Nanobody design against a high-potential iron-sulfur protein

The site on this high-potential iron-sulfur protein from Chromatiaceae posed a problem of fitting nonpolar surfaces together. Its helical part offered proline, alanines and a leucine, with no side chain able to form a hydrogen bond. The neighbouring loops mixed hydrophobic residues with glutamine, serine, threonine and arginine. A binder had to cover the greasy surface without leaving polar groups buried and unpaired.

The target sequence: VPANAVTESDPAAVALKYHRDAASSERVAAARPGLPPEEQHCENCQFMNPDSAAADWKGCQLFPGKLINLSGWCASWTLRAG

The starting nanobody, 118 residues numbered sequentially along the chain: QVQLVETGGGLVQPGGSLKLSCAASGSISSFFYMGWYRQAPGKQRELVATMYDDGTINSEDSVKGRFTISRDNAKNTVYLQMNSLKPEDTAVYYCNALDLEGLPKMYWGQGTQVTVSS

The two are predicted to dock like this:
Amino acid sequence: VPANAVTESDPAAVALKYHRDAASSERVAAARPGLPPEEQHCENCQFMNPDSAAADWKGCQLFPGKLINLSGWCASWTLRAG
Amino acid sequence: QVQLVETGGGLVQPGGSLKLSCAASGSISSFFYMGWYRQAPGKQRELVATMYDDGTINSEDSVKGRFTISRDNAKNTVYLQMNSLKPEDTAVYYCNALDLEGLPKMYWGQGTQVTVSS
């Protein structure tokens, strides 16, 4: 786990209901549009930035200067255009 | 729509101080966070500091103790107090803000030049 990974107890992570493992998240109840909840991950989120050399840990516009896990999810998940 | 306007940049000698301001205009209720990035010539844009609406701050280690971020939520304005400036702080400084109301939207300012030179 990178030293600058988002911690699930960080106030911003709590506010966004971020979990490193999307299976532990509230994505089913949230029912965000664009994909079935079980397919929603940071990897296919509009806010994910592939700006890190780590394979599973990438940047996120919602957590500046920190990394999220590509298998994660948060309440602002938005299907990546394209 | 929403516009972010940075002010306060300029030329200053090493060891000097500057205070940057970034005011948001347009129809907006509040921002989840506001922050500052910088981009030096030939380098990628990098985070300087971010302040969330609950007051939580995240800043780069290289500026800790020298730069202080603050917000005036009534004015939708974020500030960056820069002390003990060094030549390596020379960059264009960009304000940004994230609005999470409705569809999330990220806003960027046009940037303000900070030059630290003897």

All structures and outcomes here were predicted by a structural model, and none was verified by measurement.

In the starting design, binder F32 in CDR1 lay against target A12, A15 and L16, while binder Y33 covered target L62 and P64 and hydrogen-bonded to the backbone of Q61. In CDR2, Y52 rested on target A12 and bonded to the backbone of L62, and binder N58 bonded to the backbone of target P64, which framework L47 also touched. In CDR3, L98, P104 and M106 met target L62, F47 and Q61, respectively. Every mutation was on the binder, and each design was compared with its parent, the best design up to that point.

1. For the D54F design, predicted affinity rose relative to the parent. The aspartate in CDR2 had only grazed target P11, whereas the phenylalanine lay against A12 and A15. A ring probably suited these methyl side chains better than a carboxylate, which is costly to remove from water. F54 was carried forward.

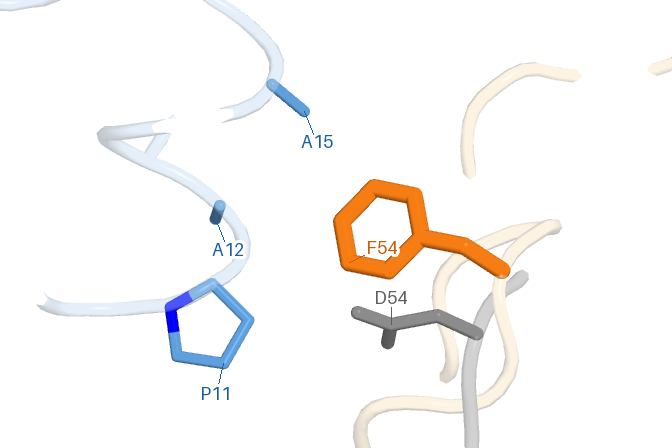
D54F beside target P11, A12 and A15, with the old side chain in gray, the new one in orange and target residues in blue. The close-ups each come from a single predicted structure, whose polar contacts are dashed; the text goes by what most predictions agree on, which may be fewer bonds.

2. The design with F32Y and L98Q was predicted to bind far less tightly than the parent. Binder F32 had rested on target L16, and binder L98 had lightly touched target L62. The model found no reliable pose for the variant. Both mutations added polar groups near leucines, a plausible cost that could not be assigned to either alone. Neither was kept.

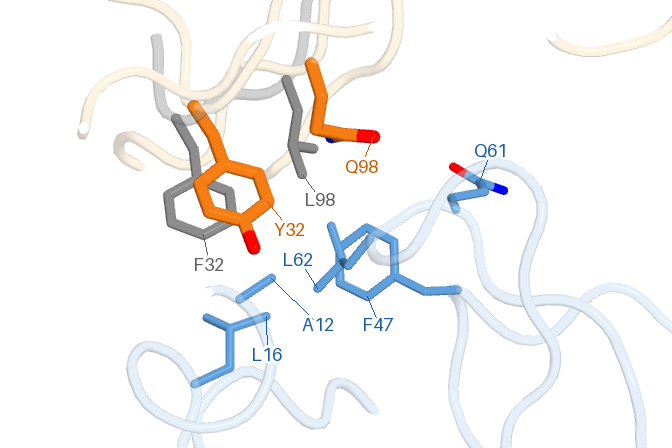
F32Y and L98Q with target A12, L16, F47, Q61 and L62.

3. For Y33M with L100R, the model expected binding to rise. M33 kept the tyrosine's contacts with target L62 and P64 but gave up its bond to the Q61 backbone. In CDR3, L100 had lain on target F47 and L62; the arginine instead lay along L16 and hydrogen-bonded to S76, a role suited to its long stem and polar tip. Binder F32, L103 and P104 also gained contacts with target A15, T78 and R32, respectively. The benefit could have come from either mutation, and both were carried forward.

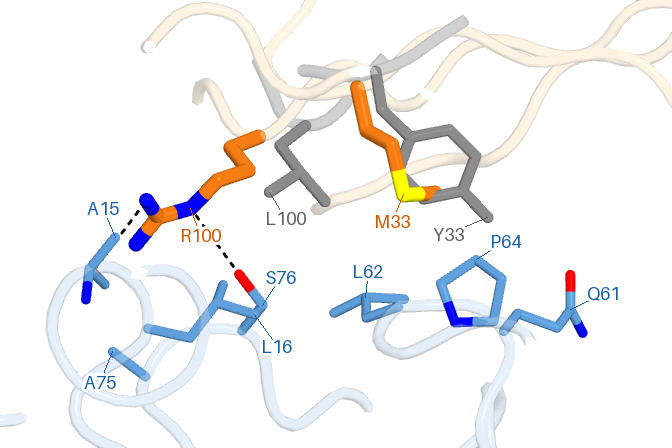
Y33M and L100R with target L16, Q61, L62, P64 and S76.

4. Together, N58V, D99S, K105R and M106W produced tighter predicted binding than the parent. The clearest change was in CDR3, where methionine had touched only target Q61; W106 lay against both F47 and Q61 and hydrogen-bonded to the latter. Tryptophan's broad ring and NH group may have suited this mixed surface, although no design isolated it. Binder positions 58 and 105 still only brushed target P64 and F47, respectively, position 99 still made no stable contact, and binder T50 lost its packing against target P64. All four mutations entered the new parent.

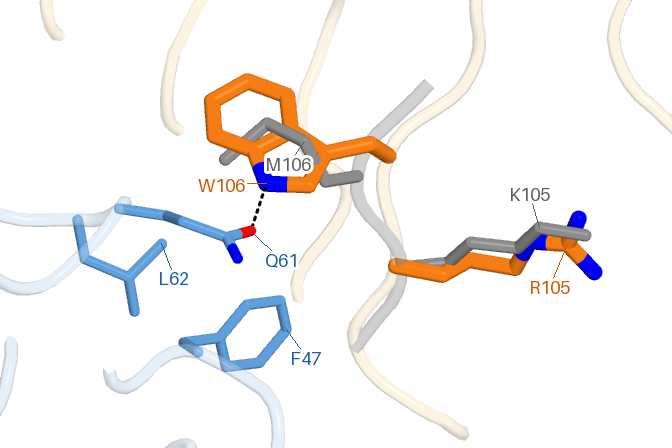
M106W and K105R with target F47, Q61 and L62.

5. R100D took predicted binding down from the parent's level. The arginine's contact with target L16 and its bond to S76 both disappeared, and the aspartate found no steady partner. It was probably too short and too polar to span those residues. The parent was retained.

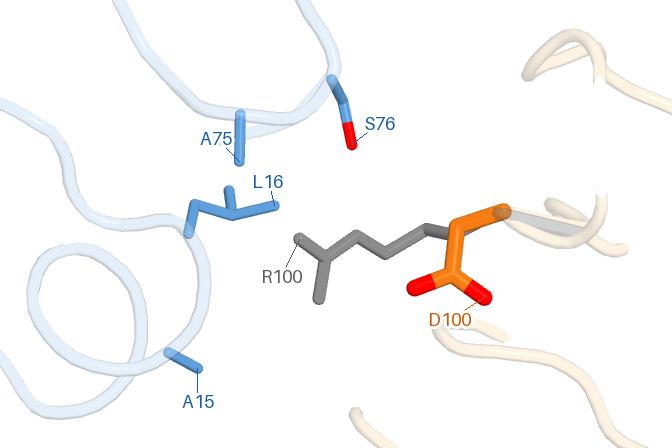
R100D with target A15, L16, A75 and S76.

6. For the design with Y52W, L98F, R100Y and G102S, predicted affinity fell sharply. Three of the replaced residues had held substantial contacts: Y52 with target A12 and the L62 backbone, L98 with target F47 and L62, and R100 with target L16 and S76. Binder G102 had only skimmed target R32. The larger rings may have crowded the interface, but the variant could not be placed reliably enough to tell. It was dropped.

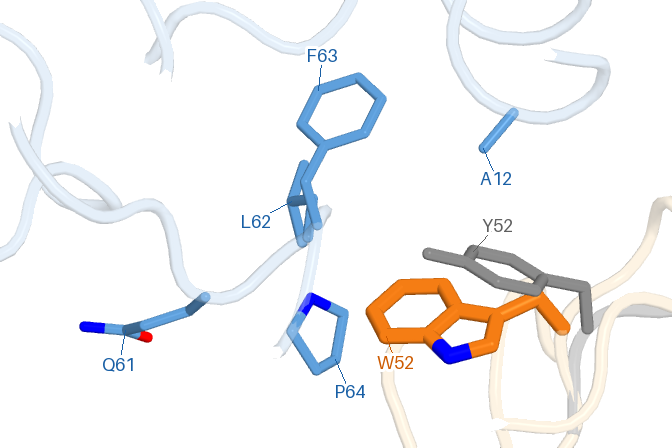
Y52W overlaid on the parent's pose, with target A12, Q61, L62, F63 and P64.

7. The Y52R design was predicted to bind far less tightly than the parent. Tyrosine had both rested on target A12 and bonded to the L62 backbone, and the arginine variant had no dependable pose. This single mutation suggested that a flexible, charged donor could not stand in for a rigid ring tipped with a hydroxyl. Y52 stayed.

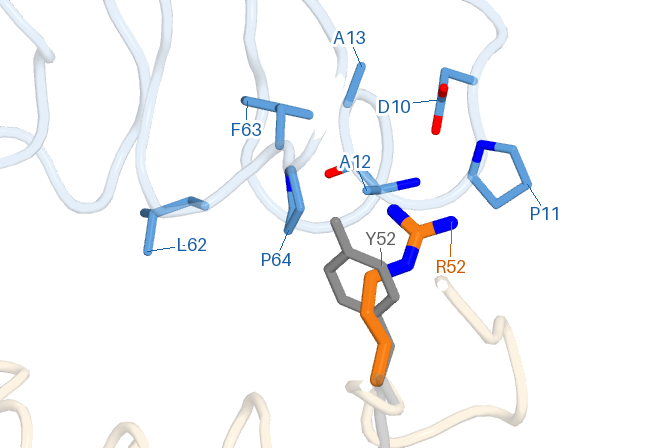
Y52R overlaid on the parent's pose, with target D10, P11, A12, L62 and P64.

8. For F54D with W106L, the model expected binding to fall steeply. In the parent, F54 covered target P11, A12 and A15, and W106 engaged target F47 and Q61. The variant's contacts could not be established. Aspartate reversed the favorable change of design 1, while leucine offered less surface than tryptophan and no side-chain hydrogen bond, so both may have contributed. Neither was kept.

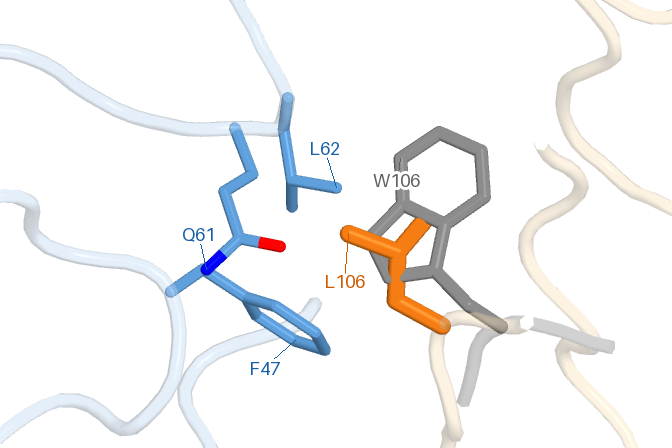
W106L with target F47, Q61 and L62.

9. F32Y with G102S produced much looser predicted binding than the parent. The pose shifted, and Y32 sat on target F47 instead of A15 and L16. Binder F54 left target P11 and A12 and picked up L16, binder T56 reached target P11, and binder L98 lost target L62. S102 lacked even the glycine's faint contact with target R32. The added hydroxyl at 32 may have been unwelcome on the nonpolar helix, but replacing glycine could also have altered CDR3. The parent stood.

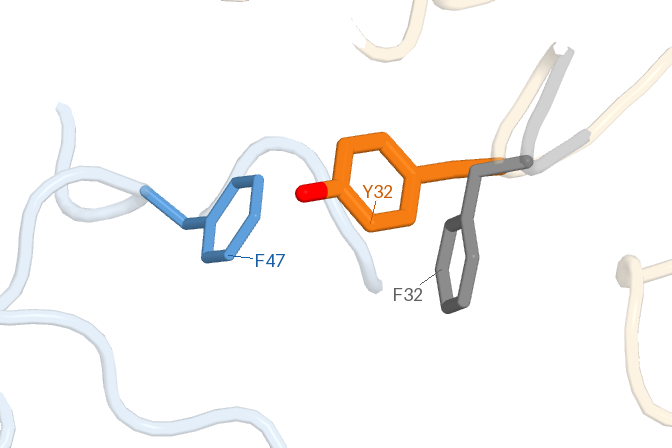
F32Y beside target F47, with the parent overlaid on the variant's pose.

10. M33R, Y52F, F54D and R100L sent predicted binding far below the parent's. No trustworthy pose emerged. The first and third mutations put charges where the binder had covered target L62 and P64 and the helix. The other two removed the groups able to bond to the target's L62 backbone and S76. Any of these could have mattered, and all were discarded.

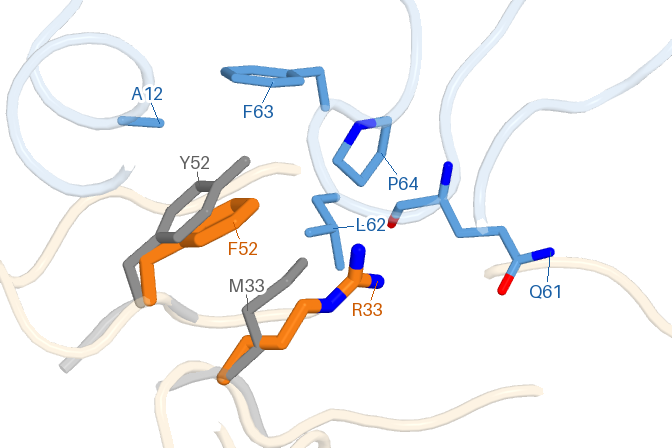
M33R and Y52F overlaid on the parent's pose, with target A12, Q61, L62 and P64.

11. For the design with F54Y and R100L, predicted affinity fell. Y54 kept target P11 and A12 and added a hydrogen bond to the A12 backbone, but lost A15. L100 still touched target L16 but could not bond to S76. The new bond apparently did not repay the combined losses, and the parent was retained.

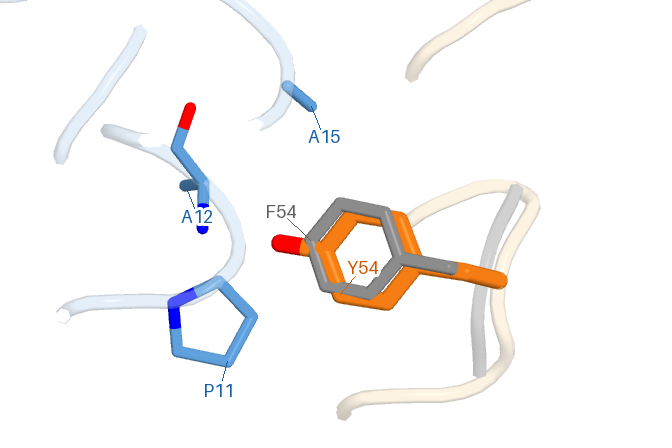
F54Y with target P11, A12 and A15.

12. The design with F54Y and V58Y was predicted to bind far less tightly than the parent. Y54 again bonded to the backbone of target A12, but now packed only against P11. Y58 covered target P64 and G65, where valine had merely brushed P64. Meanwhile binder R100 lost both target L16 and S76, suggesting that the CDR2 tyrosines were accommodated at the expense of CDR3. Neither was kept.

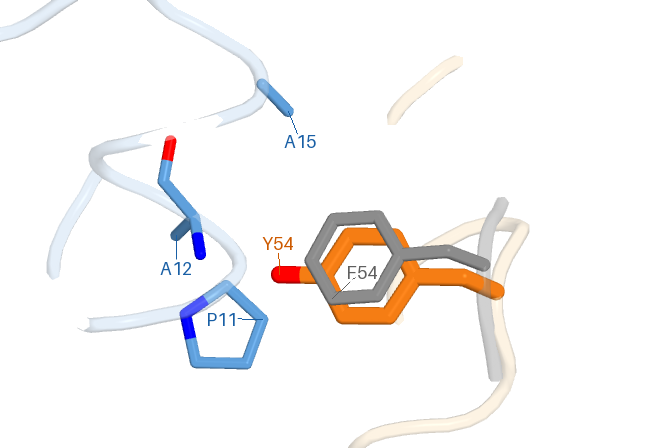
F54Y beside target P11, A12 and A15.

13. For F32N with F54Y, the model expected a large fall in binding. The two phenylalanines had together covered target P11, A12, A15 and L16, and the variant had no reliable placement. Making both positions more polar, and one smaller, probably weakened this hydrophobic cover. The parent stood.

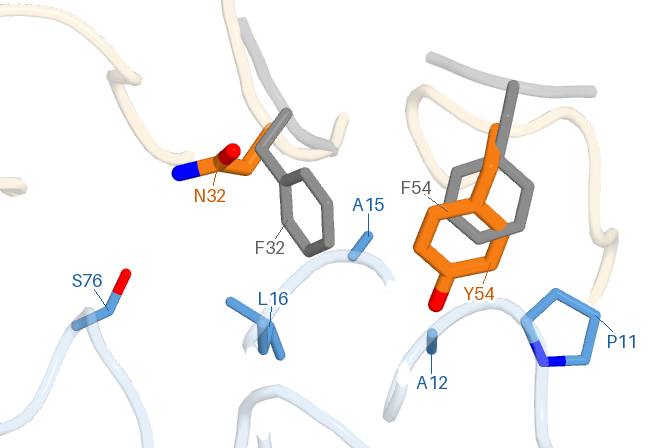
F54Y and F32N overlaid on the parent's pose, with target P11, A12, A15, L16 and S76.

14. Y52L produced much looser predicted binding than the parent. The model could not settle on a pose. Leucine was hydrophobic enough for target A12, but lacked both the flat ring and the hydroxyl for bonding to the L62 backbone. As in design 7, the position seemed to need tyrosine's combination of shape and polarity, and Y52 was retained.

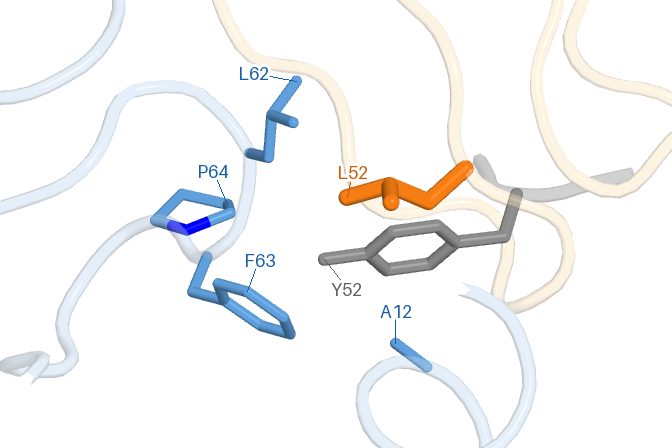
Y52L with target A12, L62, F63 and P64.

15. M33F, Y52I, R100N and G102W brought predicted binding sharply down. No new contacts could be assigned with confidence. Losing Y52 and R100, with their bonds to target L62 and S76, echoed earlier unfavorable single mutations. The effects of added bulk at binder 33, by target L62 and P64, and at binder 102, by target R32, could not be separated out. The design was dropped.

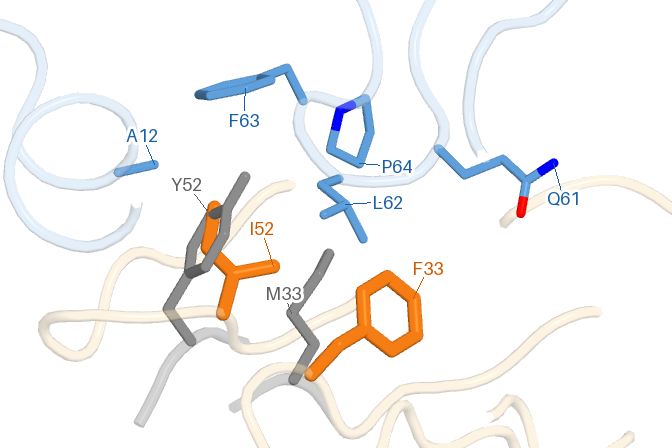
Y52I and M33F overlaid on the parent's pose, with target A12, Q61, L62 and P64.

16. For the design with M33T, T50S, G102R and P104R, predicted affinity fell far below the parent's. Binder P104 had nestled against target R32, F47 and S76, so the two arginines may have reshaped CDR3 or been repelled by target R32. The other mutations shortened side chains near target P64. Without a credible pose, these explanations remained conjecture. None of the mutations was kept.

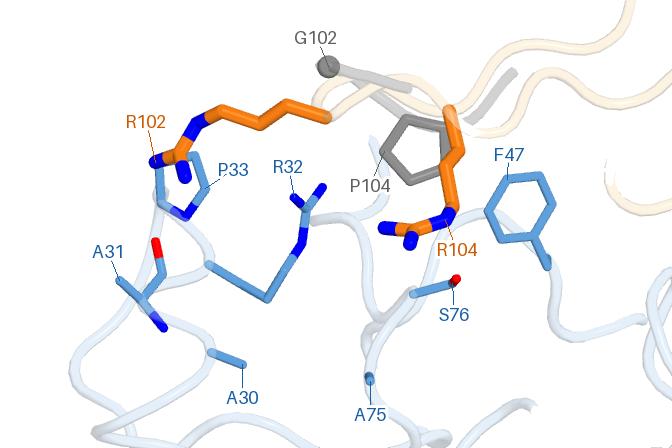
P104R and G102R overlaid on the parent's pose, with target R32, F47, A75 and S76.

17. The design with M33V, T50I, G102D and R105K was predicted to bind far less tightly than the parent. Only binder M33 had made firm contacts, with target L62 and P64; the other three had grazed target P64, R32 and F47, respectively. The variant had no reliable pose, so contacts did not explain the loss, though valine's shorter reach or the loss of glycine's flexibility might have contributed. The parent was retained.

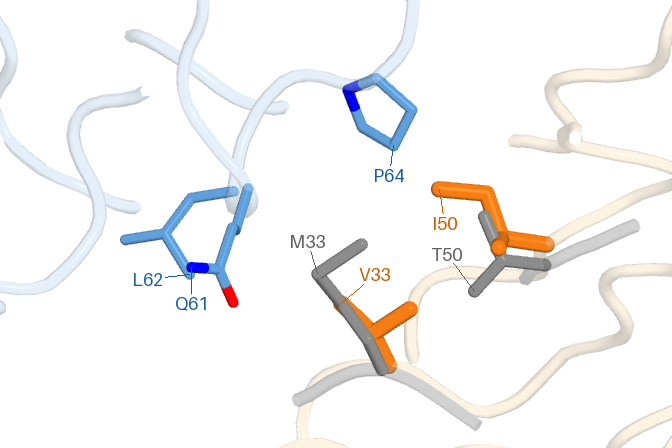
M33V and T50I with target Q61, L62 and P64.

The best design overall was design 4, carrying Y33M, D54F, N58V, D99S, L100R, K105R and M106W. It was predicted to bind far better than the starting nanobody, with moderate confidence in its modelled interface.

Its sequence: QVQLVETGGGLVQPGGSLKLSCAASGSISSFFMMGWYRQAPGKQRELVATMYDFGTIVSEDSVKGRFTISRDNAKNTVYLQMNSLKPEDTAVYYCNALSREGLPRWYWGQGTQVTVSS

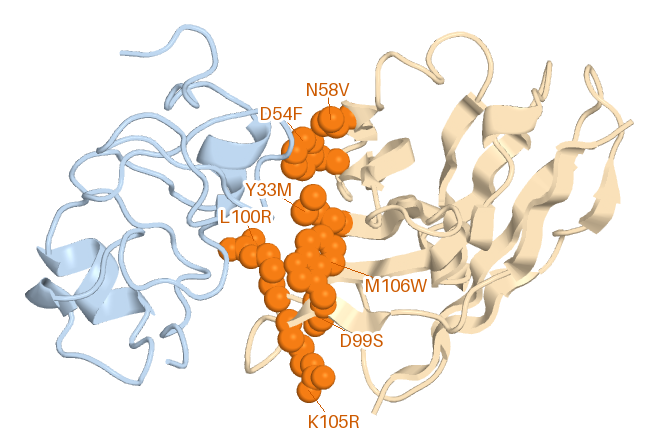
The whole final complex, with the target in pale blue, the binder in pale orange and side chains that differ from the start as orange spheres.

The predictions favored a binder that covered the target's nonpolar surface and made its hydrogen bonds with side chains that also packed. On the helix, this meant phenylalanines at binder 32 and 54, with tyrosine at 52 bridging target A12 and the L62 backbone. Binder 100 favored a long donor, arginine, reaching target L16 and S76. Over target F47, L62 and P64, the favored design placed hydrophobic M33, L47, L98 and P104, while binder L103 covered target T78 and binder W106 joined target F47 to Q61. Single mutations supported the choices at 52, 54 and 100; the rest depended on combined changes or contacts alone.

The predictions argued against aspartate at binder 54 or 100 and against replacing Y52. More tentatively, they disfavored polar groups at 32, tyrosine at 54 and replacements of G102, all tested only alongside other mutations. They also cautioned against gaining a contact in one loop while losing established contacts in another.